# Nanobody variants against a winged helix DNA-binding protein

The target is a winged helix DNA-binding protein from Halobacteria.

Target sequence: MGKIEEDASFVVRSRHRVRVLNVLSERNAIPAGIKNETGQEYSRITEALSSLEERGLVRLLVDEDTKRGRLYGVTDRGEDVYEYLRENGMM

Starting nanobody, numbered sequentially along the chain: QVQLQESGGGLVQPGGSLRLSCAASGFTFSKSIMYWVRQAPEKGLEWVSTITSRRNEAYYKDSVKGRFTVSRDNAKNTLYLQMNSLKPEDAAQYYCAKDGGYGSSGNGFSSSNIYRGQGTQVTVSS

Modelled complex:
């Protein structure tokens, strides 16, 4: 199984990861913005962000000490995984 | 292989300006989130600026906002940092950086998880 297939499987094993990745593929967002768009509990969002970031699929775009908050965006790899999931009907 | 080469540093007086450049190769530059980070002798690696690939959105550390401008030229695979109104606090080795390696942990700004060049020195003295 190739690396992109492994990451796609990782993402779809959690509906929270799927929803977070979908939001960030459309626009950059802080956790509160993701909560507002998805209705997910904050703890699930932060867990999904942490796991997606550990996999290199999303990144914190600004230092966590900034006043704007913890703004996240999708990486090139995250976008490749997102497109793979869409093309293969997995999300 | 990812290669990043910074240039444009130098010695300036407080209030002066410098323009840093970062020549990139070995990856699809136009699809990469790019960062400027810096390191002063008594501090760890510090995030300065981010520019996204999808919408060219620019973000800045609060202390440099309004004085620094990040930009990119995708046709030339080059990242820039225009630094105006330089202060002694800005003196550091400046690095451009690309997303960290796949599968490694970190906060995106960890030196162990990012691709960066050799850096270029910025010195601000009266």
């Amino acid at each position: 199984m190739g690396k992109i297939e492994e990451d796609a499987s990782f993402v779809v094993r959690s509906r929270h990861r799927v929803r977070v990745l979908n939001v960030l593929s459309e626009r950059n967002a802080i956790p509160a913005g993701i909560k507002n768009e998805t209705g997910q509990e904050y703890s699930r969002i932060t867990e999904a962000l942490s796991s997606l970031e550990e996999r290199g699929l999303v990144r914190l775009l600004v230092d966590e000490d900034t006043k704007r908050g913890r703004l996240y965006g999708v990486t090139d790899r995250g976008e490749d995984v997102y497109e793979y999931l869409r093309e293969n009907g997995m999300m | 292989q990812v290669q990043l080469q910074e240039s444009g540093g130098g010695l300036v007086q407080p209030g002066g300006s410098l323009r840093l450049s970062c020549a990139a190769s070995g990856f699809t530059f136009s699809k990469s989130i790019m960062y400027w980070v810096r390191q002063a002798p008594e501090k760890g690696l510090e995030w300065v600026s981010t520019i996204t690939s999808r919408r060219n959105e620019a973000y800045y550390k609060d202390s440099v906002k309004g004085r620094f401008t990040v930009s990119r030229d995708n046709a030339k695979n080059t990242l820039y940092l225009q630094m105006n109104s330089l202060k002694p606090e800005d003196a550091a080795q400046y690095y451009c950086a690309k997303d960290g390696g796949y599968g490694s942990s970190g906060n995106g700004f960890s030196s162990s998880n990012i691709y960066r060049g050799q850096g270029t020195q910025v010195t601000v003295s009266s």

All structures and binding effects here are predictions from computer-modelled interfaces, not measurements.

## Candidate 1

Problem: Can I order S32T+R54F+D99T without worrying about losing binding?

Solution: No, predicted binding drops sharply. In the starting binder, Ser32 (CDR1) hydrogen-bonds to target Asp76, Arg54 (CDR2) bonds to target Ser25 and Glu79, and Asp99 (CDR3) rests against target Thr75. The candidate cannot be placed reliably on the target, and no single swap can be blamed. The starting design remains the parent.

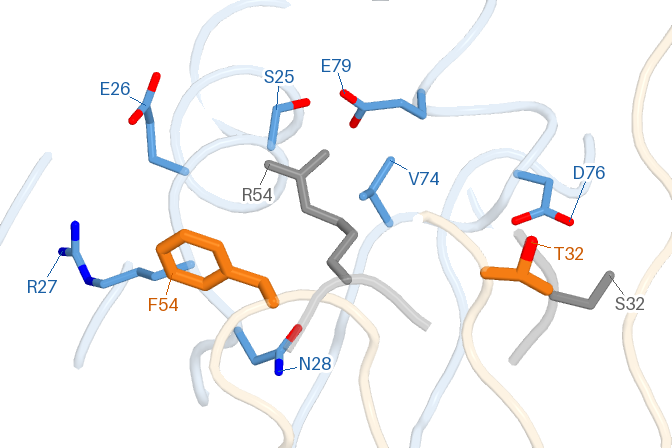
R54F and S32T near target Ser25, Asp76 and Glu79, with old side chains gray, new ones orange and target residues blue. These views use one predicted model apiece and draw its polar contacts as dashes; the discussion ignores those that don't recur across predictions.

## Candidate 2

Problem: Gain, loss or no change from G108P?

Solution: A predicted gain. Gly108 in CDR3 has no steady partner, whereas proline lies against target Leu60, and the binder shifts position. The ring probably offers this strand a nonpolar surface while stiffening the loop. This candidate becomes the parent.

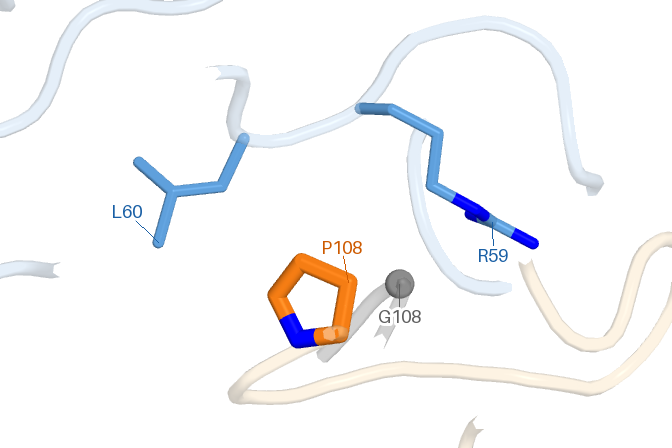
G108P beside target Arg59 and Leu60.

## Candidate 3

Problem: Which tag fits the G100Y variant: better, worse or tie?

Solution: A predicted tie. Gly100 in CDR3 only grazes target Arg59, and tyrosine finds no lasting contact, so its ring appears to add little. The swap is not kept.

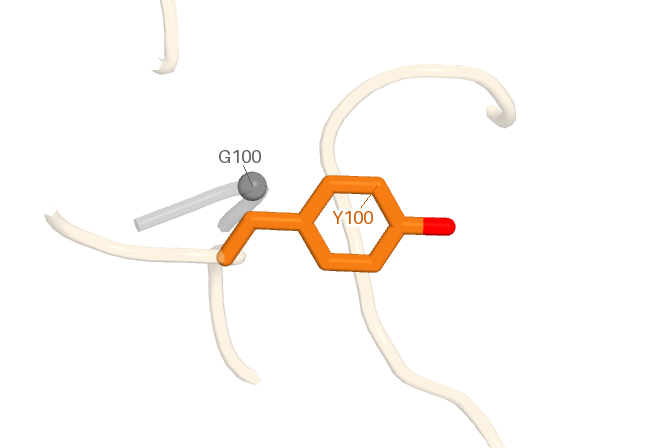
G100Y, with no target residue near enough to draw.

## Candidate 4

Problem: If I33M+N107Q+F109R were made, would you call the result a stronger or weaker binder?

Solution: Much weaker, by prediction. The binder shifts, and its position 33 (CDR1) trades packing against target Leu61 and Thr75 for a backbone hydrogen bond to Asp76. In CDR3, position 107 loses its faint contacts, and position 109 leaves target Leu60, Val62 and Asp63. Lost hydrophobic packing is a plausible cause, though the swaps cannot be separated. The parent stays.

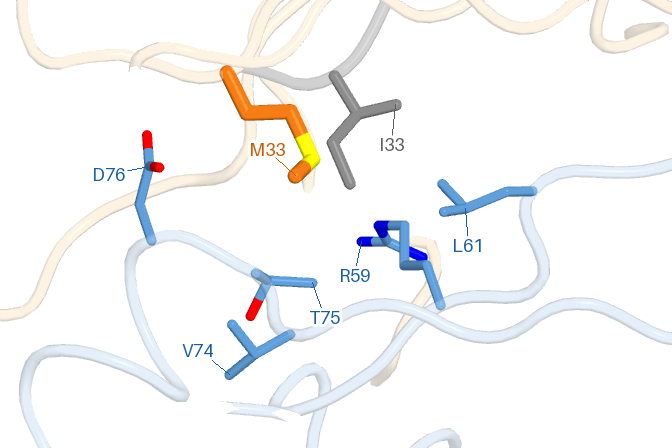
I33M among target Leu61, Thr75 and Asp76.

## Candidate 5

Problem: Does the E57L variant gain or lose affinity for the target?

Solution: It loses a great deal of predicted affinity. Glu57 in CDR2 hydrogen-bonds to target Asn28, a loop residue that leucine merely brushes. A nonpolar side chain seems a poor partner for this amide. The swap is dropped.

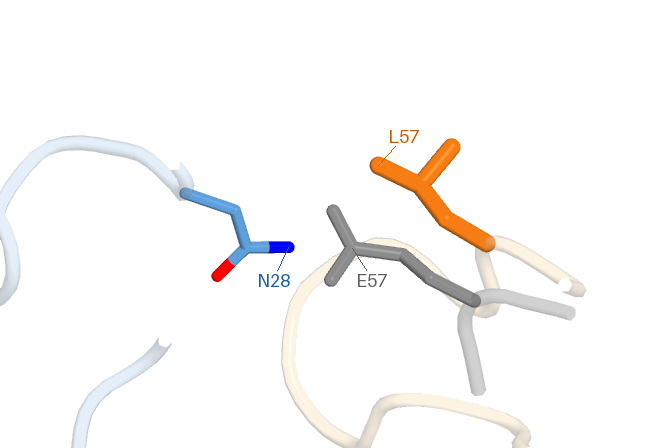
E57L beside target Asn28.

## Candidate 6

Problem: Which better describes G100R+S104T+S112A: a stronger binder than the parent, or a weaker one?

Solution: A stronger binder, as modelled. In CDR3, neither Arg100 nor Ala112 holds a steady contact. Thr104 gives up serine's backbone hydrogen bond to target Arg59 and only skims the surface, while binder Arg54 loses its salt bridge to target Glu79. The contacts do not explain the gain. All three swaps carry forward.

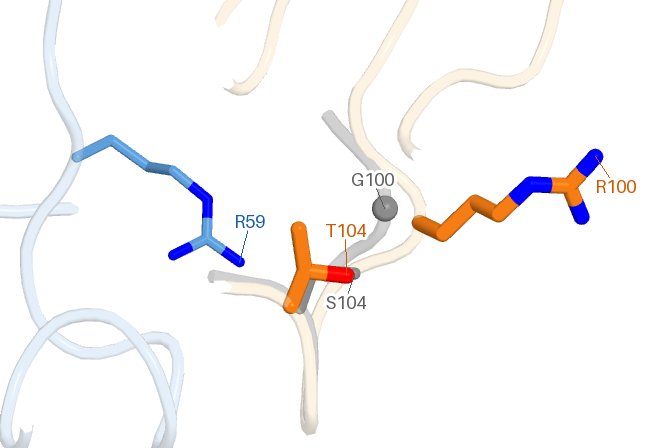
S104T and G100R with target Arg59.

## Candidate 7

Problem: Is F109M safe to order without losing binding?

Solution: No, binding is expected to fall. Phe109 in CDR3 covers target Leu61, Val62 and Asp63, whereas methionine makes no stable contact. A broad, rigid ring probably suits this partly hydrophobic loop better than a flexible chain. The parent keeps Phe109.

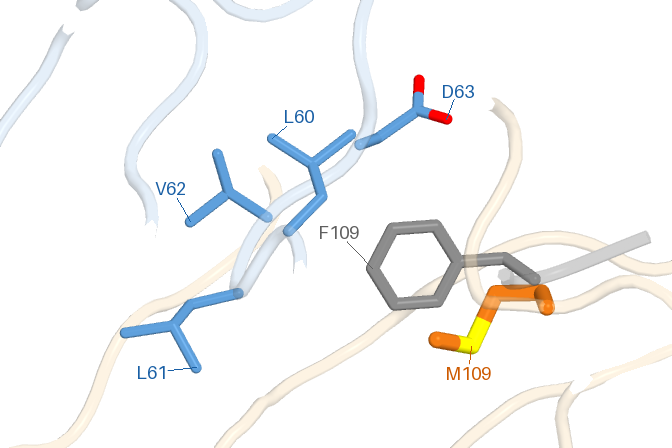
F109M near target Leu60, Leu61, Val62 and Asp63.

## Candidate 8

Problem: Does S53G bring a gain, a loss or no change?

Solution: A computed gain. Position 53 in CDR2 gives up its hydrogen bond to target Asp76, but the backbone of neighboring Arg54 forms one instead. Glycine may give the loop room to settle against this helix. This candidate is the new parent.

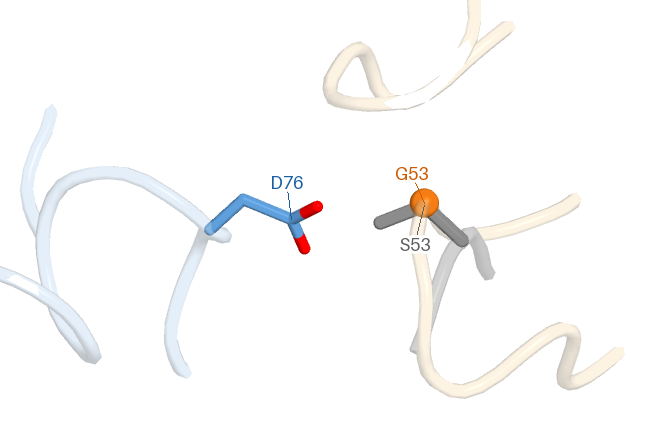
S53G beside target Asp76.

## Candidate 9

Problem: Better, worse or tie: how would you tag G103N?

Solution: Far worse in predicted binding. Both glycine and asparagine at this CDR3 position form a backbone-to-backbone hydrogen bond with target Glu54, so the contacts leave the loss unexplained. The loop may need a shape that glycine adopts more easily. The parent stays.

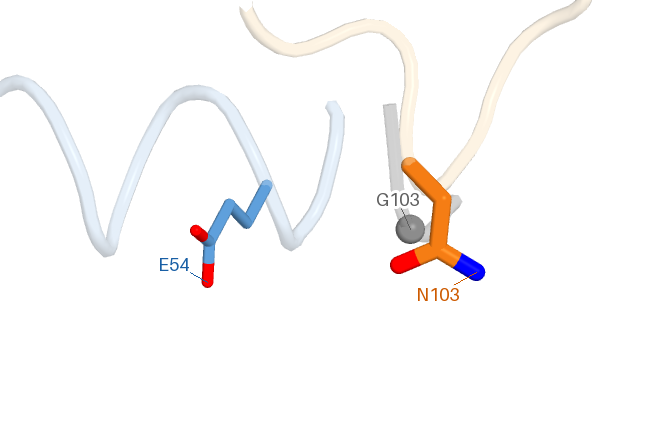
G103N beside target Glu54.

## Candidate 10

Problem: Would S30I+Y102R+G103Y make a stronger or weaker binder?

Solution: Weaker, by prediction. Ile30 in CDR1 has no steady partner. In CDR3, Arg102 still lies against target Arg55 and gains a salt bridge to Asp7, but brings positive charge close to target Arg55 and Arg77. Tyr103 exchanges the backbone bond to target Glu54 for bonds to Glu53 and Arg59. Repulsion or the loss of glycine could outweigh the new contacts. None of the swaps is kept.

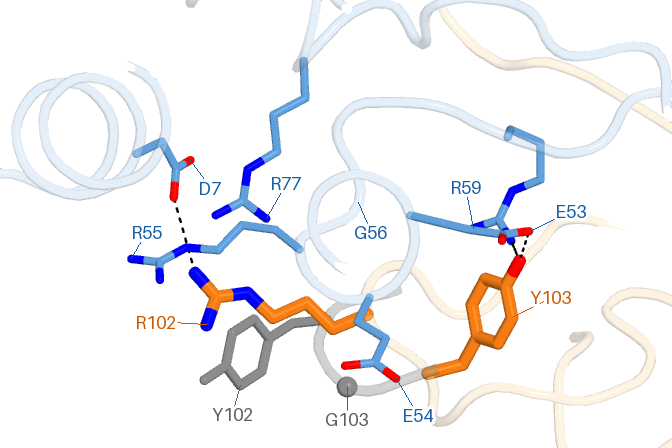
Y102R and G103Y among target Asp7, Glu53, Glu54, Arg55, Arg59 and Arg77.

## Candidate 11

Problem: Does P108S gain or lose affinity?

Solution: It loses predicted affinity. Serine does not maintain proline's contact with target Leu60. Glycine also lacks that contact, which supports the idea that the ring itself helps at this point in CDR3. The parent keeps Pro108.

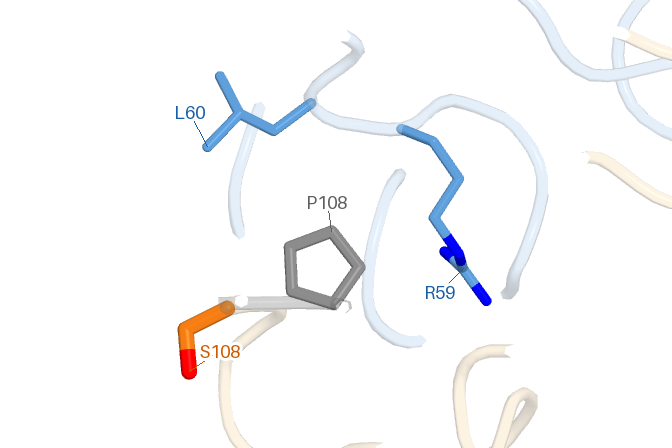
P108S beside target Arg59 and Leu60.

## Candidate 12

Problem: Is Y35Q+R54K+F109L better described as stronger or weaker than the parent?

Solution: Weaker, as modelled. Gln35 in CDR1 adds hydrogen bonds to target Arg59 and Leu61. However, Lys54 turns to target Ser25 and Glu79, abandoning arginine's salt bridges with Asp76 and Asp80. Leu109 retains target Asp63 but loses Leu60 and Val62. Either loss might outweigh the added bonds. The parent is unchanged.

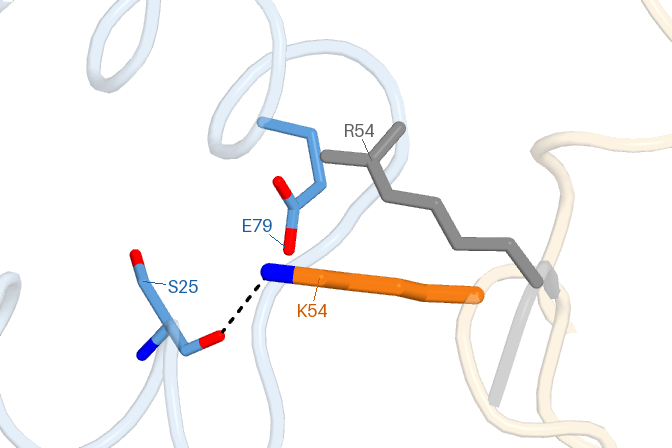
R54K near target Ser25 and Glu79, with the old binder laid onto the new pose.

## Candidate 13

Problem: Can I order G53Y and count on keeping binding?

Solution: No, predicted binding declines. Where glycine hardly reaches the target, tyrosine hydrogen-bonds to target Thr75, Asp76 and Glu79. Yet binder Arg54 loses its hydrogen bonds to target Asp76, suggesting that bulk here displaces a more valuable neighbor. The parent keeps Gly53.

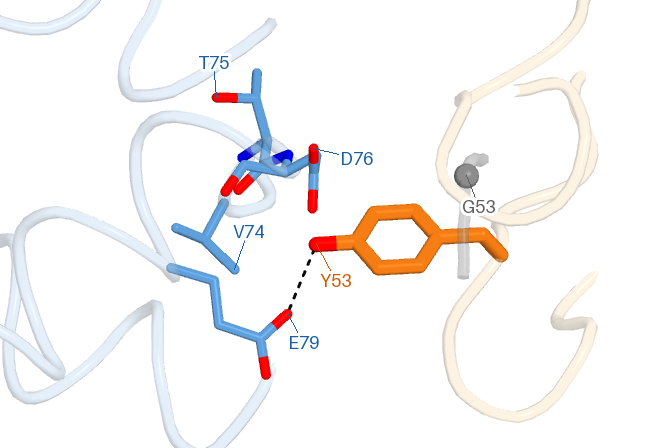
G53Y among target Thr75, Asp76 and Glu79.

## Candidate 14

Problem: Gain, loss or no change from G53S+R100K+T104S?

Solution: A large predicted loss. Binder Ser53 and Lys100 make no steady contact, and Ser104 replaces packing against target Arg59 with a backbone hydrogen bond. Binder Arg54 loses its backbone bond to target Asp76. That fits a preference for glycine at position 53, although the other swaps may contribute. The parent stays.

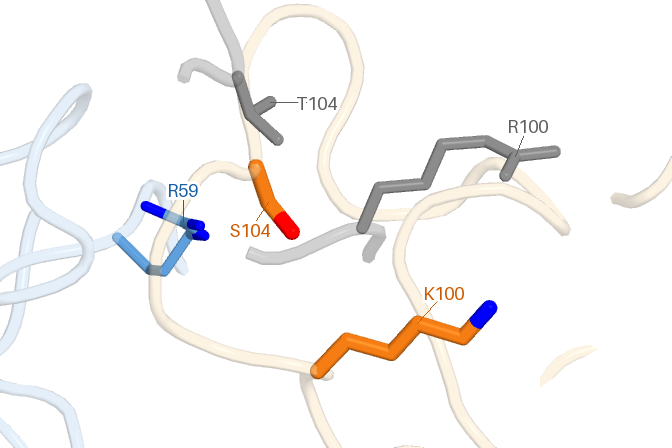
T104S and R100K with target Arg59.

## Candidate 15

Problem: Should E57Y+G103T+F109Y be tagged better, worse or tie?

Solution: Much worse, by prediction. Binder position 57 loses its hydrogen bond to target Asn28, and position 103 trades its backbone bond with target Glu54 for a bond to Arg59. Tyr109 bonds to the backbone of target Val62 and Asp63 but leaves Leu60. Several apparently useful contacts go at once, so no one swap accounts for the result. All three are dropped.

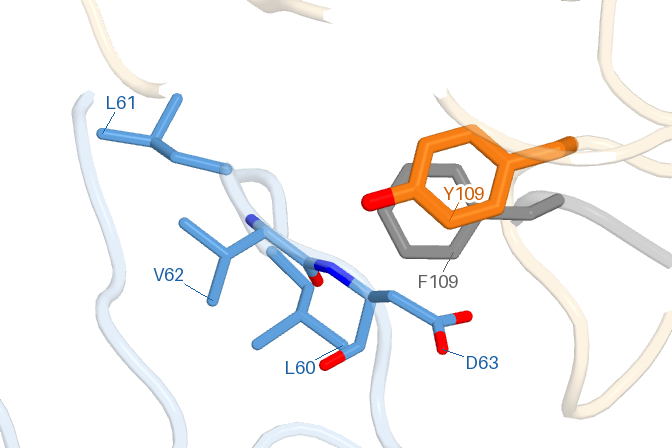
F109Y near target Leu60, Leu61, Val62 and Asp63.

## Candidate 16

Problem: If D99N were made, would the binder be stronger or weaker?

Solution: Weaker in the model. Asp99 in CDR3 forms a salt bridge with target Arg59. Asparagine still touches and hydrogen-bonds to that residue but is neutral, which suggests that the charge matters. Binder Arg54 also loses hydrogen bonds to target Asp76. The parent keeps Asp99.

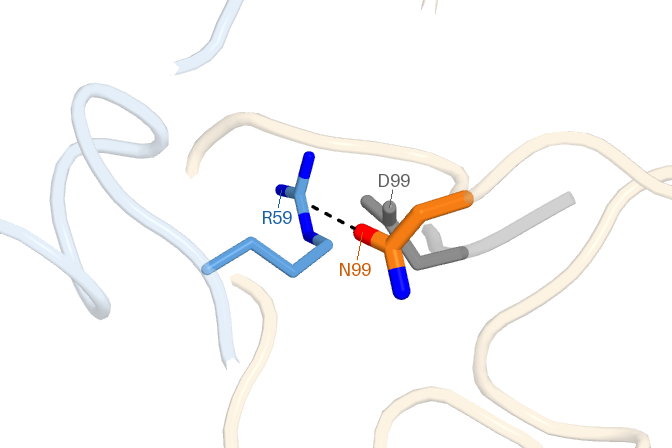
D99N beside target Arg59.

## Candidate 17

Problem: Is affinity gained or lost with R54S?

Solution: Predicted affinity falls steeply. Arg54 in CDR2 hydrogen-bonds to target Asp76 and forms salt bridges with both Asp76 and Asp80, while serine just grazes target Glu79. This acidic helix seems to call for a long, positively charged side chain. The swap is not kept.

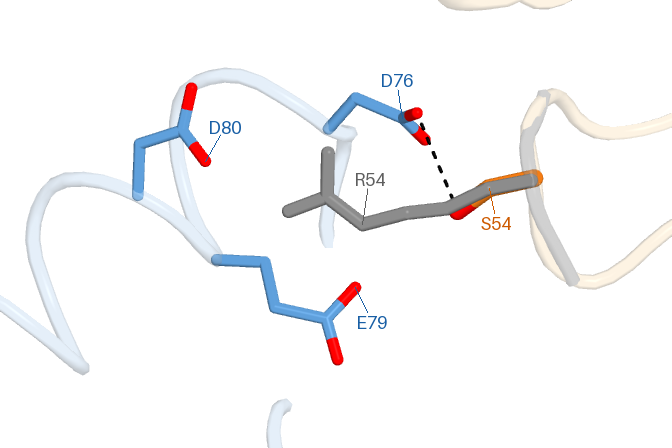
R54S near target Asp76, Glu79 and Asp80.

## Candidate 18

Problem: Which describes E57N: a stronger binder than the parent, or a weaker one?

Solution: A weaker one, as computed. Asparagine keeps a hydrogen bond to target Asn28, so that bond alone is apparently not enough. Binder Arg54 loses hydrogen bonds to target Asp76, and glutamate's length or charge may help position CDR2. The parent keeps Glu57.

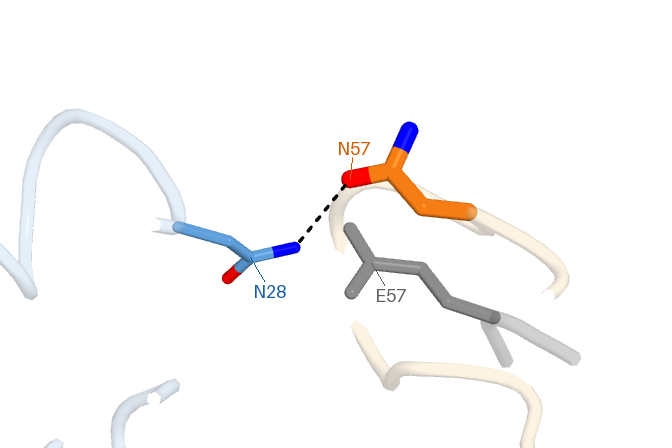
E57N beside target Asn28.

## Candidate 19

Problem: Can I order S110E without risking binding?

Solution: No, binding is expected to weaken. Neither side chain at this CDR3 position makes steady contact, so there is no direct explanation. The effect may be indirect, since binder Ile33 leaves target Arg59 and binder Arg54 loses hydrogen bonds to target Asp76. The parent stays.

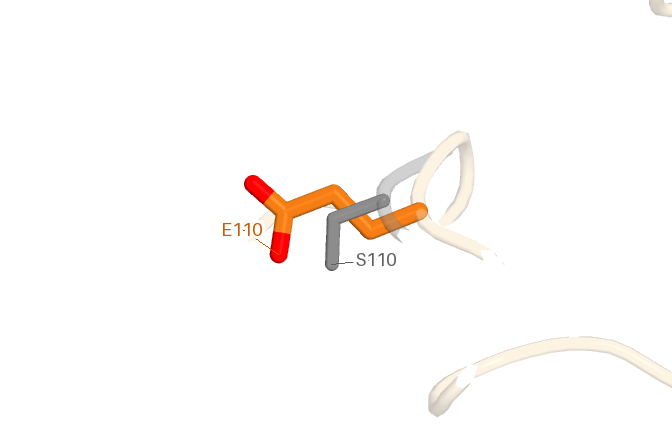
S110E, with no target residue close enough to show.

## The best design

Candidate 8 is the best overall. It carries S53G+G100R+S104T+G108P+S112A, has a confidently modelled interface and is predicted to bind far better than the start.

Final sequence: QVQLQESGGGLVQPGGSLRLSCAASGFTFSKSIMYWVRQAPEKGLEWVSTITGRRNEAYYKDSVKGRFTVSRDNAKNTLYLQMNSLKPEDAAQYYCAKDRGYGTSGNPFSSANIYRGQGTQVTVSS

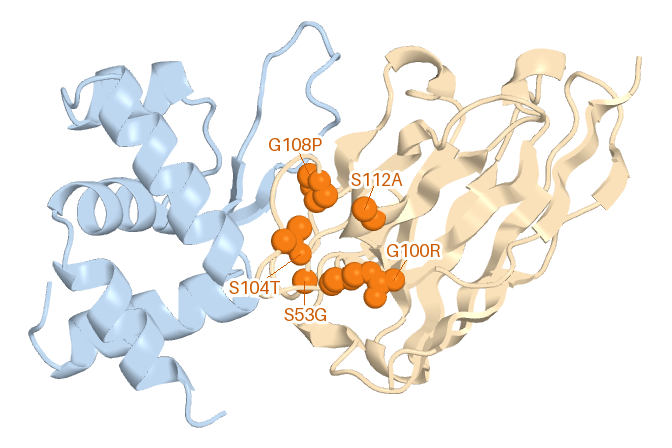
The final complex, with the target pale blue, the binder pale orange and side chains that differ from the start as orange spheres.

## What this target wants from a binder

At the target's acidic helix, the predictions favor arginine at binder position 54, reaching Asp76 and Asp80, with glycine beside it at 53. Binder Arg55 adds a salt bridge to target Glu79. Opposite target Asn28, glutamate at 57 does better than leucine or asparagine.

Around target Arg59 and Glu54, they favor a negative charge at binder position 99 and glycine at 103. Binder Arg100, Thr104 and Ala112 are supported only as a group.

Along target Leu60 to Asp63, they favor nonpolar rings: proline at 108 and phenylalanine at 109. Binder Trp47, Thr50 and Tyr59 also meet this stretch, though no swap tests them.

The predictions argue against adding side chains at 53 or 103, removing the charges at 54, 57 or 99, replacing the rings at 108 or 109, or placing glutamate at 110. Extra hydrogen bonds do not improve predicted binding here when they come at the cost of Arg54's hold on the target helix.